The target is an acetyltransferase of the isoleucine patch superfamily from Micrococcales, or possibly one domain of it: MELDDLLAALNAGETIPAGSSLHKAMHNASQAALRITGDLNSGYHDPAQVRELLSRLIGKPVDETVALFPPFSADFGRNITLEKRVFINSGCRFQDQGGISIGDGCLIGHNAVLATLNHDLAPGRS

The starting binder is a nanobody, numbered sequentially along its chain: QVQLQESGGGLVQAGGSLRLSCAASGSISSDAIMGWYRQAPGKQREFVAISINGDTLPAGSVKGRFTISRDNAKNTVYLQMNSLEPEDTAVYYCNVNNDFVDYWGQGTQVTVSA

Co-folded model of the target and the binder:
Amino acid sequence: MELDDLLAALNAGETIPAGSSLHKAMHNASQAALRITGDLNSGYHDPAQVRELLSRLIGKPVDETVALFPPFSADFGRNITLEKRVFINSGCRFQDQGGISIGDGCLIGHNAVLATLNHDLAPGRS
Amino acid sequence: QVQLQESGGGLVQAGGSLRLSCAASGSISSDAIMGWYRQAPGKQREFVAISINGDTLPAGSVKGRFTISRDNAKNTVYLQMNSLEPEDTAVYYCNVNNDFVDYWGQGTQVTVSA
């Protein structure tokens, strides 16, 4: 599956060549992330609804003890892992192409920016 | 393309049970996200339960009463609805997200009488 190949390349720190099938897969994943976070950031969602949208964003189950206050954005989404009892306050932005793992009991304050991809590899193509 | 067909809706008395089925045609990956949503008259569509990566995530309002399950060999997702209440009356929609594309069924009516 192209997503699995893309994640393997990103986690290995490989450059994703412009015009490649992996670059197209990364673009498609970024567009999906924009659609999901658009929904998350519009109107009110109760905690279970937030977790459902977050689960769709990261492609993994989100434990019932996890909470997040919108707005939230992610550049990719599918390379985020959330453990138990995680709280993410409003205004956070994750650039997760290189992987972001948030451990048990971690509390993330307002407006945090977490980034695991070098912008020199990303600017102007995505 | 994926086509979805819901079945199993109908009229039931409060406290009763129904089992919804959603059969997907076409090519569906094993890591596709499948789920159920519902829309009551005059309300926005809301999530009921999803099946993702071998796990399930129910909405708070149905937790403990509704159970989602999935048969990958049949490309089918089920919703077992127990202890139904009049507030559960809605059109129930099947959703599949496959390769980042959402597919929706036509919906099946569930009506719970007092």

The site centers on a target helix bearing Glu52 and Arg56, followed by a loop running from Gly59 to Glu64. Target Leu3, Ala29, Ala32 and Arg78 form another, largely nonpolar patch. All structures and effects on binding described here come from computation, not experiment.

## Design 1: Two swaps in CDR3

F100I/D102Y is predicted to be severely damaging. In the starting binder, Phe100 rests on the target's Leu3 patch and Asp102 forms a salt bridge with target Arg56. The variant has no reliable bound position. Tyrosine cannot supply the lost negative charge, but either swap could be responsible.

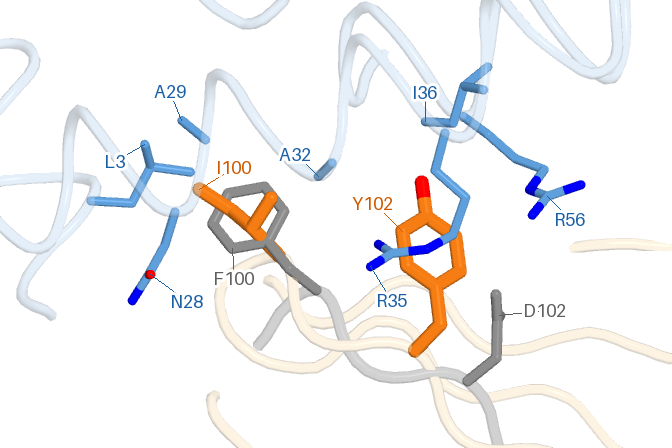
F100I/D102Y, with old side chains in gray, new ones in orange, and target residues including Leu3, Ala32 and Arg56 in blue. Each close-up shows one of several predicted models, with close polar atoms joined by dashes; only those that persist from model to model count as bonds in the text.

## Design 2: Positions 57 and 102

The prediction for L57I/D102R is also severely damaging, and the binder cannot be placed with confidence. Binder Leu57 only grazes the target, whereas Arg102 would put a positive charge where aspartate pairs with target Arg56. Repulsion is a plausible cause.

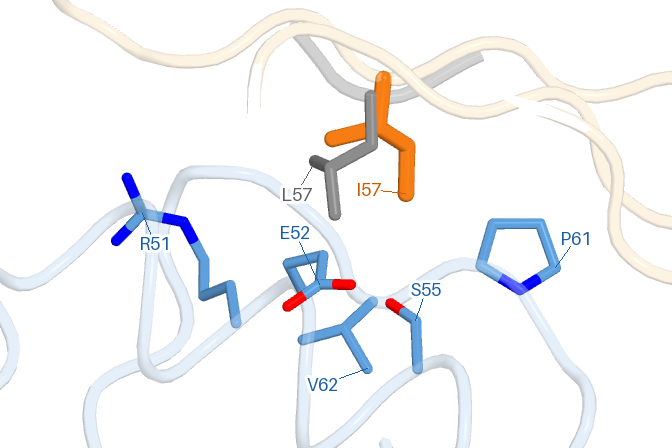
L57I, overlaid on the earlier design's pose, near target Arg51, Glu52, Ser55 and Val62.

## Design 3: Arginine and leucine

N53R/F100L is predicted to be advantageous. Binder Arg53 lies against target Pro61, which asparagine only brushed, perhaps because its longer chain offers the ring more surface. Binder Leu100 keeps target Leu3, Ala29 and Arg78 but gives up Ala32, and binder Asn97 gains a hydrogen bond to that same Arg78. Both swaps carry forward in the best design so far.

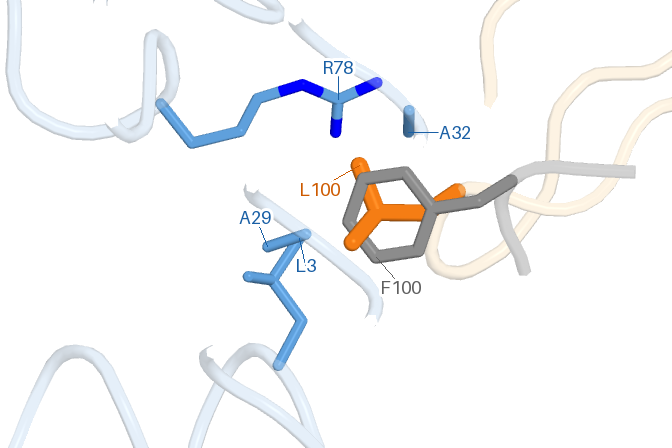
F100L beside target Leu3, Ala29, Ala32 and Arg78.

## Design 4: Neighbors in CDR2

I52P/R53V comes out as highly damaging in the prediction, with no dependable placement. Binder Ile52 had covered target Gly59, Lys60 and Pro61, with binder Arg53 also on Pro61. Proline restricts the backbone and may distort this part of CDR2.

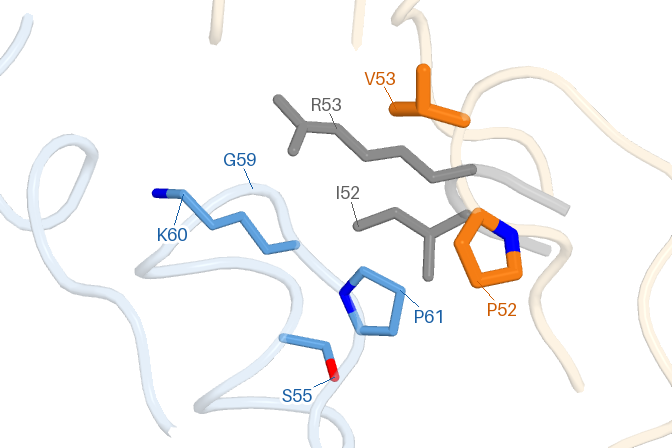
I52P/R53V, overlaid on the earlier pose, near target Gly59, Lys60 and Pro61.

## Design 5: Four swaps across two loops

I50T/R53Y/N95Y/L100R is predicted to be strongly damaging. The replaced residues had touched target Glu52, Pro61, Arg56 and the Leu3 patch, respectively. Arginine seems ill suited to a nonpolar patch that already holds target Arg78, but without a trustworthy complex the cause stays open.

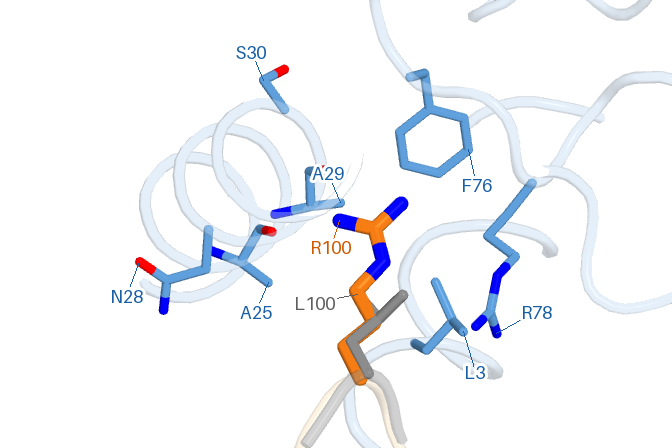
L100R, overlaid on the earlier pose, near target Leu3, Ala29, Phe76 and Arg78.

## Design 6: Two aspartates and two isoleucines

For D55N/P58I/L100I/D102R, the computed effect is again severely damaging, and no clear binding mode emerges. Binder Asp55 had rested on target Pro61, binder Pro58 had skimmed target Ala48, and binder Leu100 had covered the nonpolar patch. Reversing the charge opposite target Arg56 is a suspect shared with design 2.

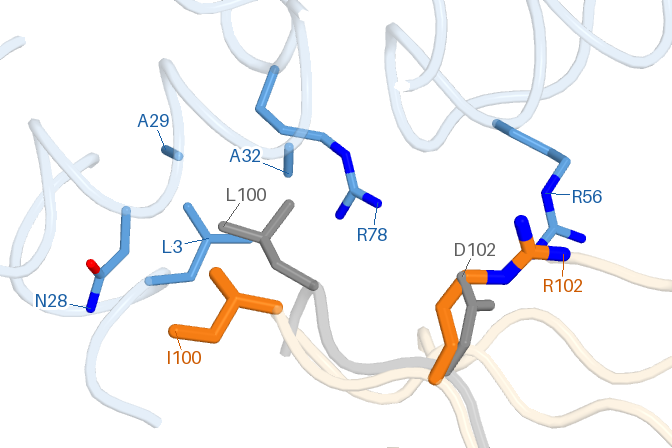
L100I/D102R, overlaid on the earlier pose, near target Leu3, Ala29, Arg56 and Arg78.

## Design 7: Valine and lysine

The prediction finds I52V/D55K advantageous. The smaller binder Val52 retains target Lys60 and Pro61 but leaves Gly59, while binder Lys55 sits on target Pro61 as aspartate did. Binder Tyr37 and Asn95 lose hydrogen bonds to target Arg56. These contacts do not explain the gain, though lysine may suit a target loop carrying Asp63 and Glu64. Both swaps are kept.

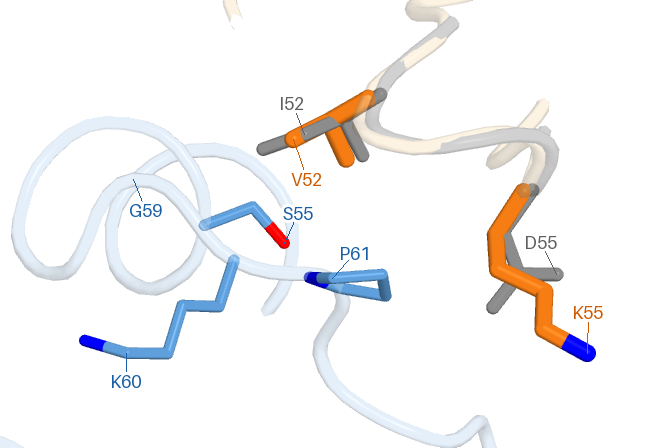
I52V/D55K beside target Ser55, Gly59, Lys60 and Pro61.

## Design 8: Positions 56, 58, 97 and 101

T56G/P58Y/N97L/V101I is predicted to be advantageous. Binder position 97 trades its hydrogen bond with target Arg78 for packing against target Arg56, whose long side chain can accommodate a nonpolar neighbor. Binder Asn95 regains its bond to that arginine, while binder Leu57 loosens from target Arg51 and Glu52. The other three swapped positions make little or no contact, yet none can be ruled out. All four swaps join the best design so far.

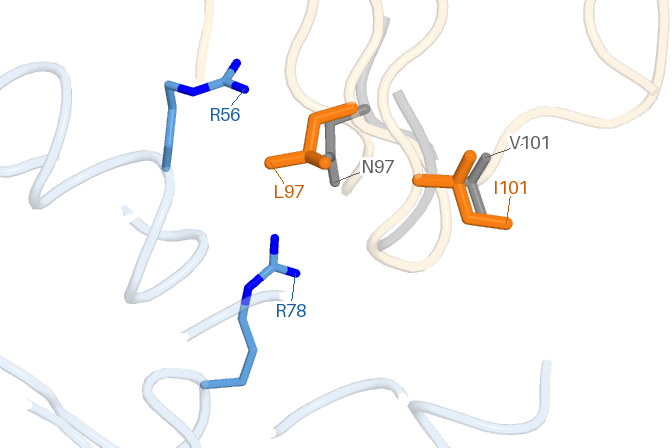
N97L/V101I with target Arg56 and Arg78.

## Design 9: Serine and glutamate

N95S/D102E is predicted to be tolerated, with essentially no change. Binder Ser95 loses the hydrogen bond to target Arg56, but binder Glu102 preserves the salt bridge. This suggests that either acid can serve and that the hydrogen bond is dispensable here. Neither swap is kept.

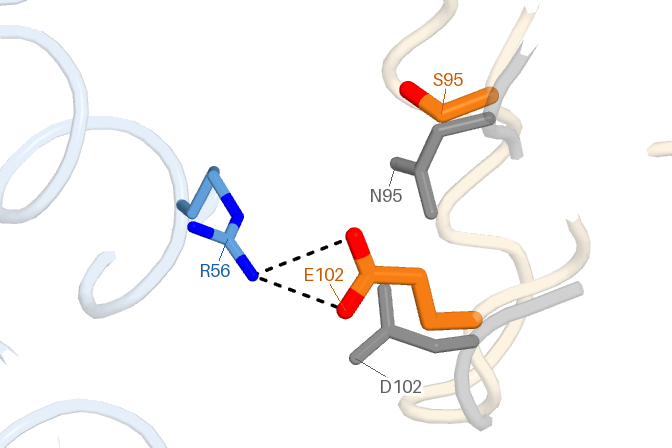
N95S/D102E around target Arg56.

## Design 10: Threonine and glycine

V52T/D102G is damaging in the prediction. Binder Thr52 keeps valine's contacts and adds a hydrogen bond to target Ser55, and binder Leu57 settles against target Arg51. Binder Gly102, however, has no side chain to pair with target Arg56, a loss that may outweigh those additions.

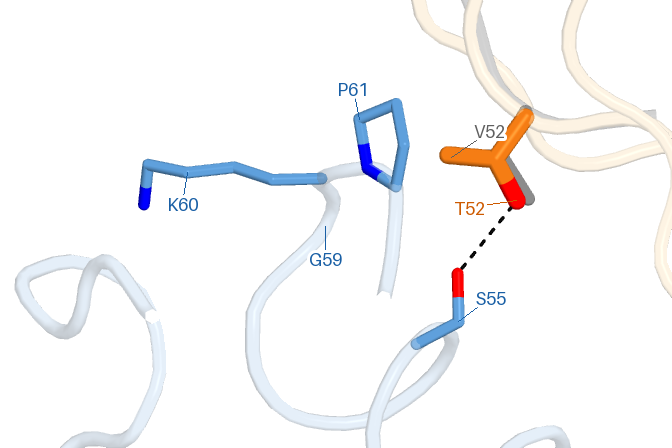
V52T beside target Ser55, Lys60 and Pro61.

## Design 11: Revisiting 52 and 55

Restoring two starting residues with V52I/K55D is predicted to be damaging. Binder Ile52 touches more of the target, adding Ser55 and Gly59. But in the best design so far, Lys55 now forms a salt bridge with target Asp63. Aspartate removes it and introduces a like charge, the likelier explanation.

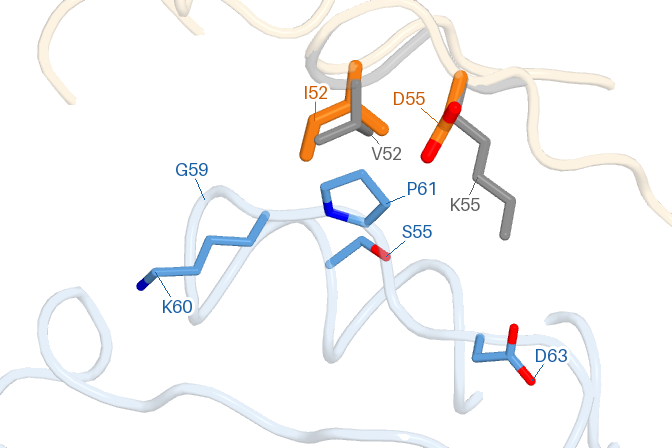
V52I/K55D near target Ser55, Pro61 and Asp63.

## Design 12: All three CDRs

I33L/V52I/L97Y/D99G is predicted to be tolerated, with no net benefit, and is not carried forward. Binder Leu33 and Tyr97 both stay on target Arg56, with the tyrosine also reaching target Ile36, and binder Ile52 adds target Gly59. Binder Gly99 makes only glancing contacts, while Leu100 next to it exchanges target Ala32 and Arg78 for Asn28. Gains and losses may cancel.

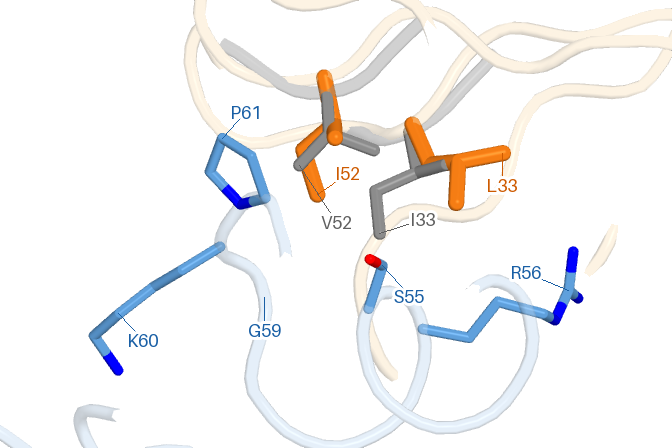
I33L/V52I with target Arg56, Gly59, Lys60 and Pro61.

## Design 13: Positions 50 and 58

The computed effect of I50V/Y58H is damaging. Binder Val50 still meets target Glu52, and binder His58 skims target Ala48 as tyrosine did. The contacts offer no clear explanation.

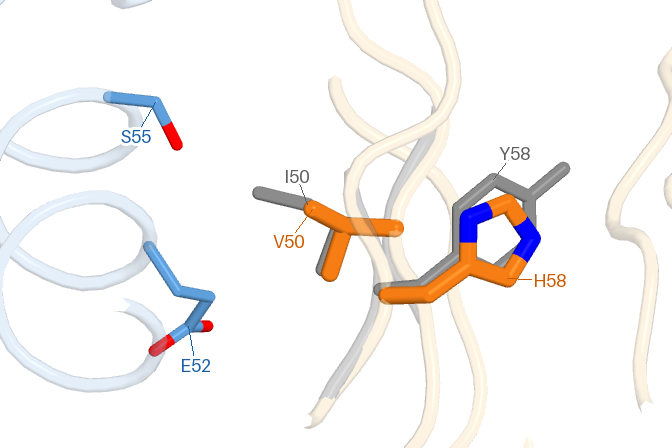
I50V/Y58H with target Glu52 and Ser55.

## Design 14: Two lysines

Y58K/L100K is predicted to be severely damaging, leaving no credible bound arrangement. Binder Tyr58 had been peripheral, whereas binder Leu100 had nestled among target Leu3, Ala29, Ala32 and Arg78. As in design 5, a positive charge probably fits this patch poorly.

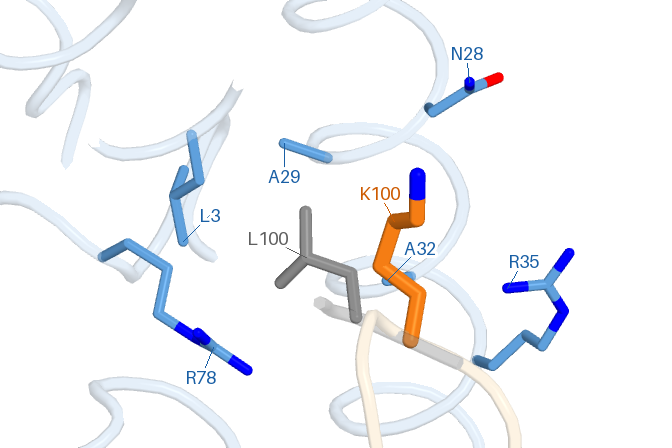
L100K among target Leu3, Ala29, Ala32, Arg35 and Arg78.

## Design 15: Positions 57 and 99

In the prediction, L57N/D99G is tolerated and makes little difference. Binder Asn57, like leucine, only brushes the target helix. Binder Gly99 gains a backbone hydrogen bond to target Arg78, showing that an added bond need not improve a design. The swaps are not kept.

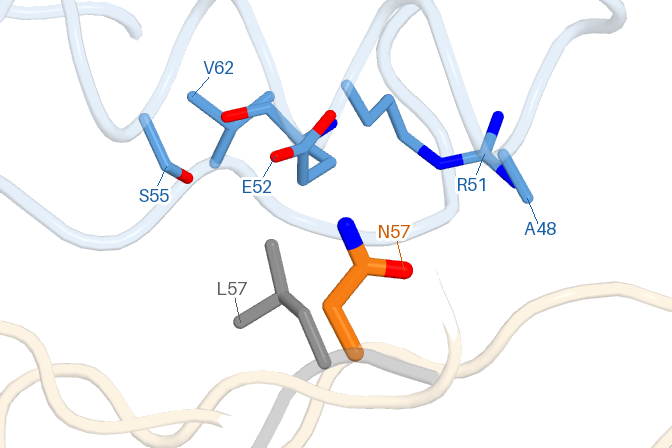
L57N near target Ala48, Arg51 and Glu52.

## Design 16: Positions 50 and 52

I50V/V52E is predicted to be highly damaging, and the binder's position becomes uncertain. Its Ile50 had contacted target Glu52, and its Val52 target Lys60 and Pro61. Since I50V accompanied a smaller loss in design 13, suspicion falls on placing a charged glutamate at a packing position.

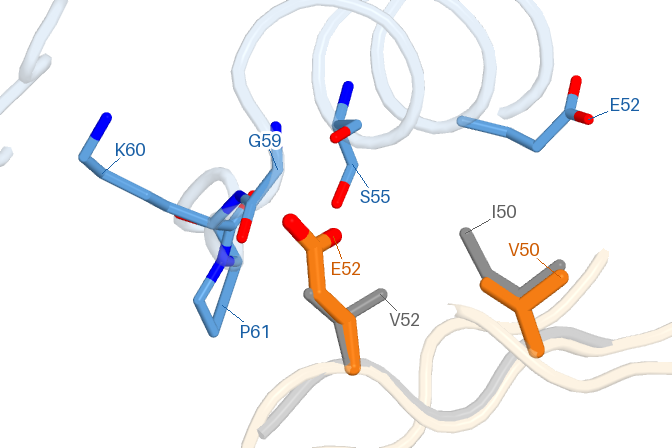
I50V/V52E, overlaid on the earlier pose, near target Glu52, Lys60 and Pro61.

## Design 17: Position 53 and CDR3

R53V/N95S/L97I/D99N is predicted to be damaging. Binder Val53 and Ile97 still touch target Pro61 and Arg56, respectively, while binder Ser95 and Asn99 make no lasting contact. The hydrogen bond from binder position 95 disappears, but design 9 tolerated that, so the cause is unclear.

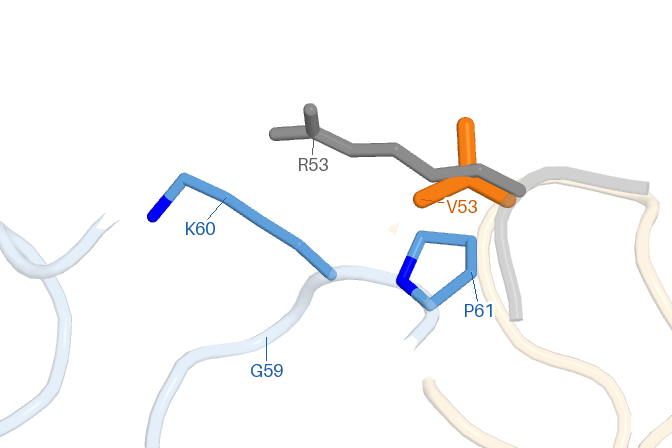
R53V beside target Gly59, Lys60 and Pro61.

## What this target wants

The best design overall is design 8, which carries I52V/N53R/D55K/T56G/P58Y/N97L/F100L/V101I and is predicted to bind far better than the start: QVQLQESGGGLVQAGGSLRLSCAASGSISSDAIMGWYRQAPGKQREFVAISVRGKGLYAGSVKGRFTISRDNAKNTVYLQMNSLEPEDTAVYYCNVLNDLIDYWGQGTQVTVSA

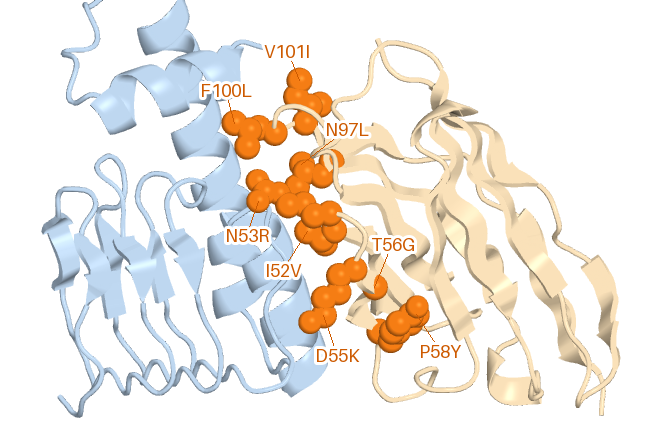
The whole final complex, with the target in pale blue, the binder in pale orange and side chains that differ from the start as orange spheres.

The predictions favor surrounding target Arg56 with an acid at binder position 102, aspartate or glutamate, and hydrophobic side chains at 33 and 97. Binder Asn95 adds a hydrogen bond that appears less essential. For the target's Leu3 patch, they favor leucine or phenylalanine at binder position 100.

Along the target's Pro61 loop, the favored binder has valine or isoleucine at 52, arginine at 53, and lysine at 55 to pair with target Asp63. Binder Tyr37, Phe47 and Ile50 hold the helix around target Glu52, and binder Lys63 pairs with target Glu64, although the framework residues were never varied.

The predictions argue against removing or reversing the binder's negative charge at 102, placing a positive charge at 100, or putting proline or glutamate at 52. Because every design changes several residues together, these preferences are inferences, best supported where the same pattern recurs.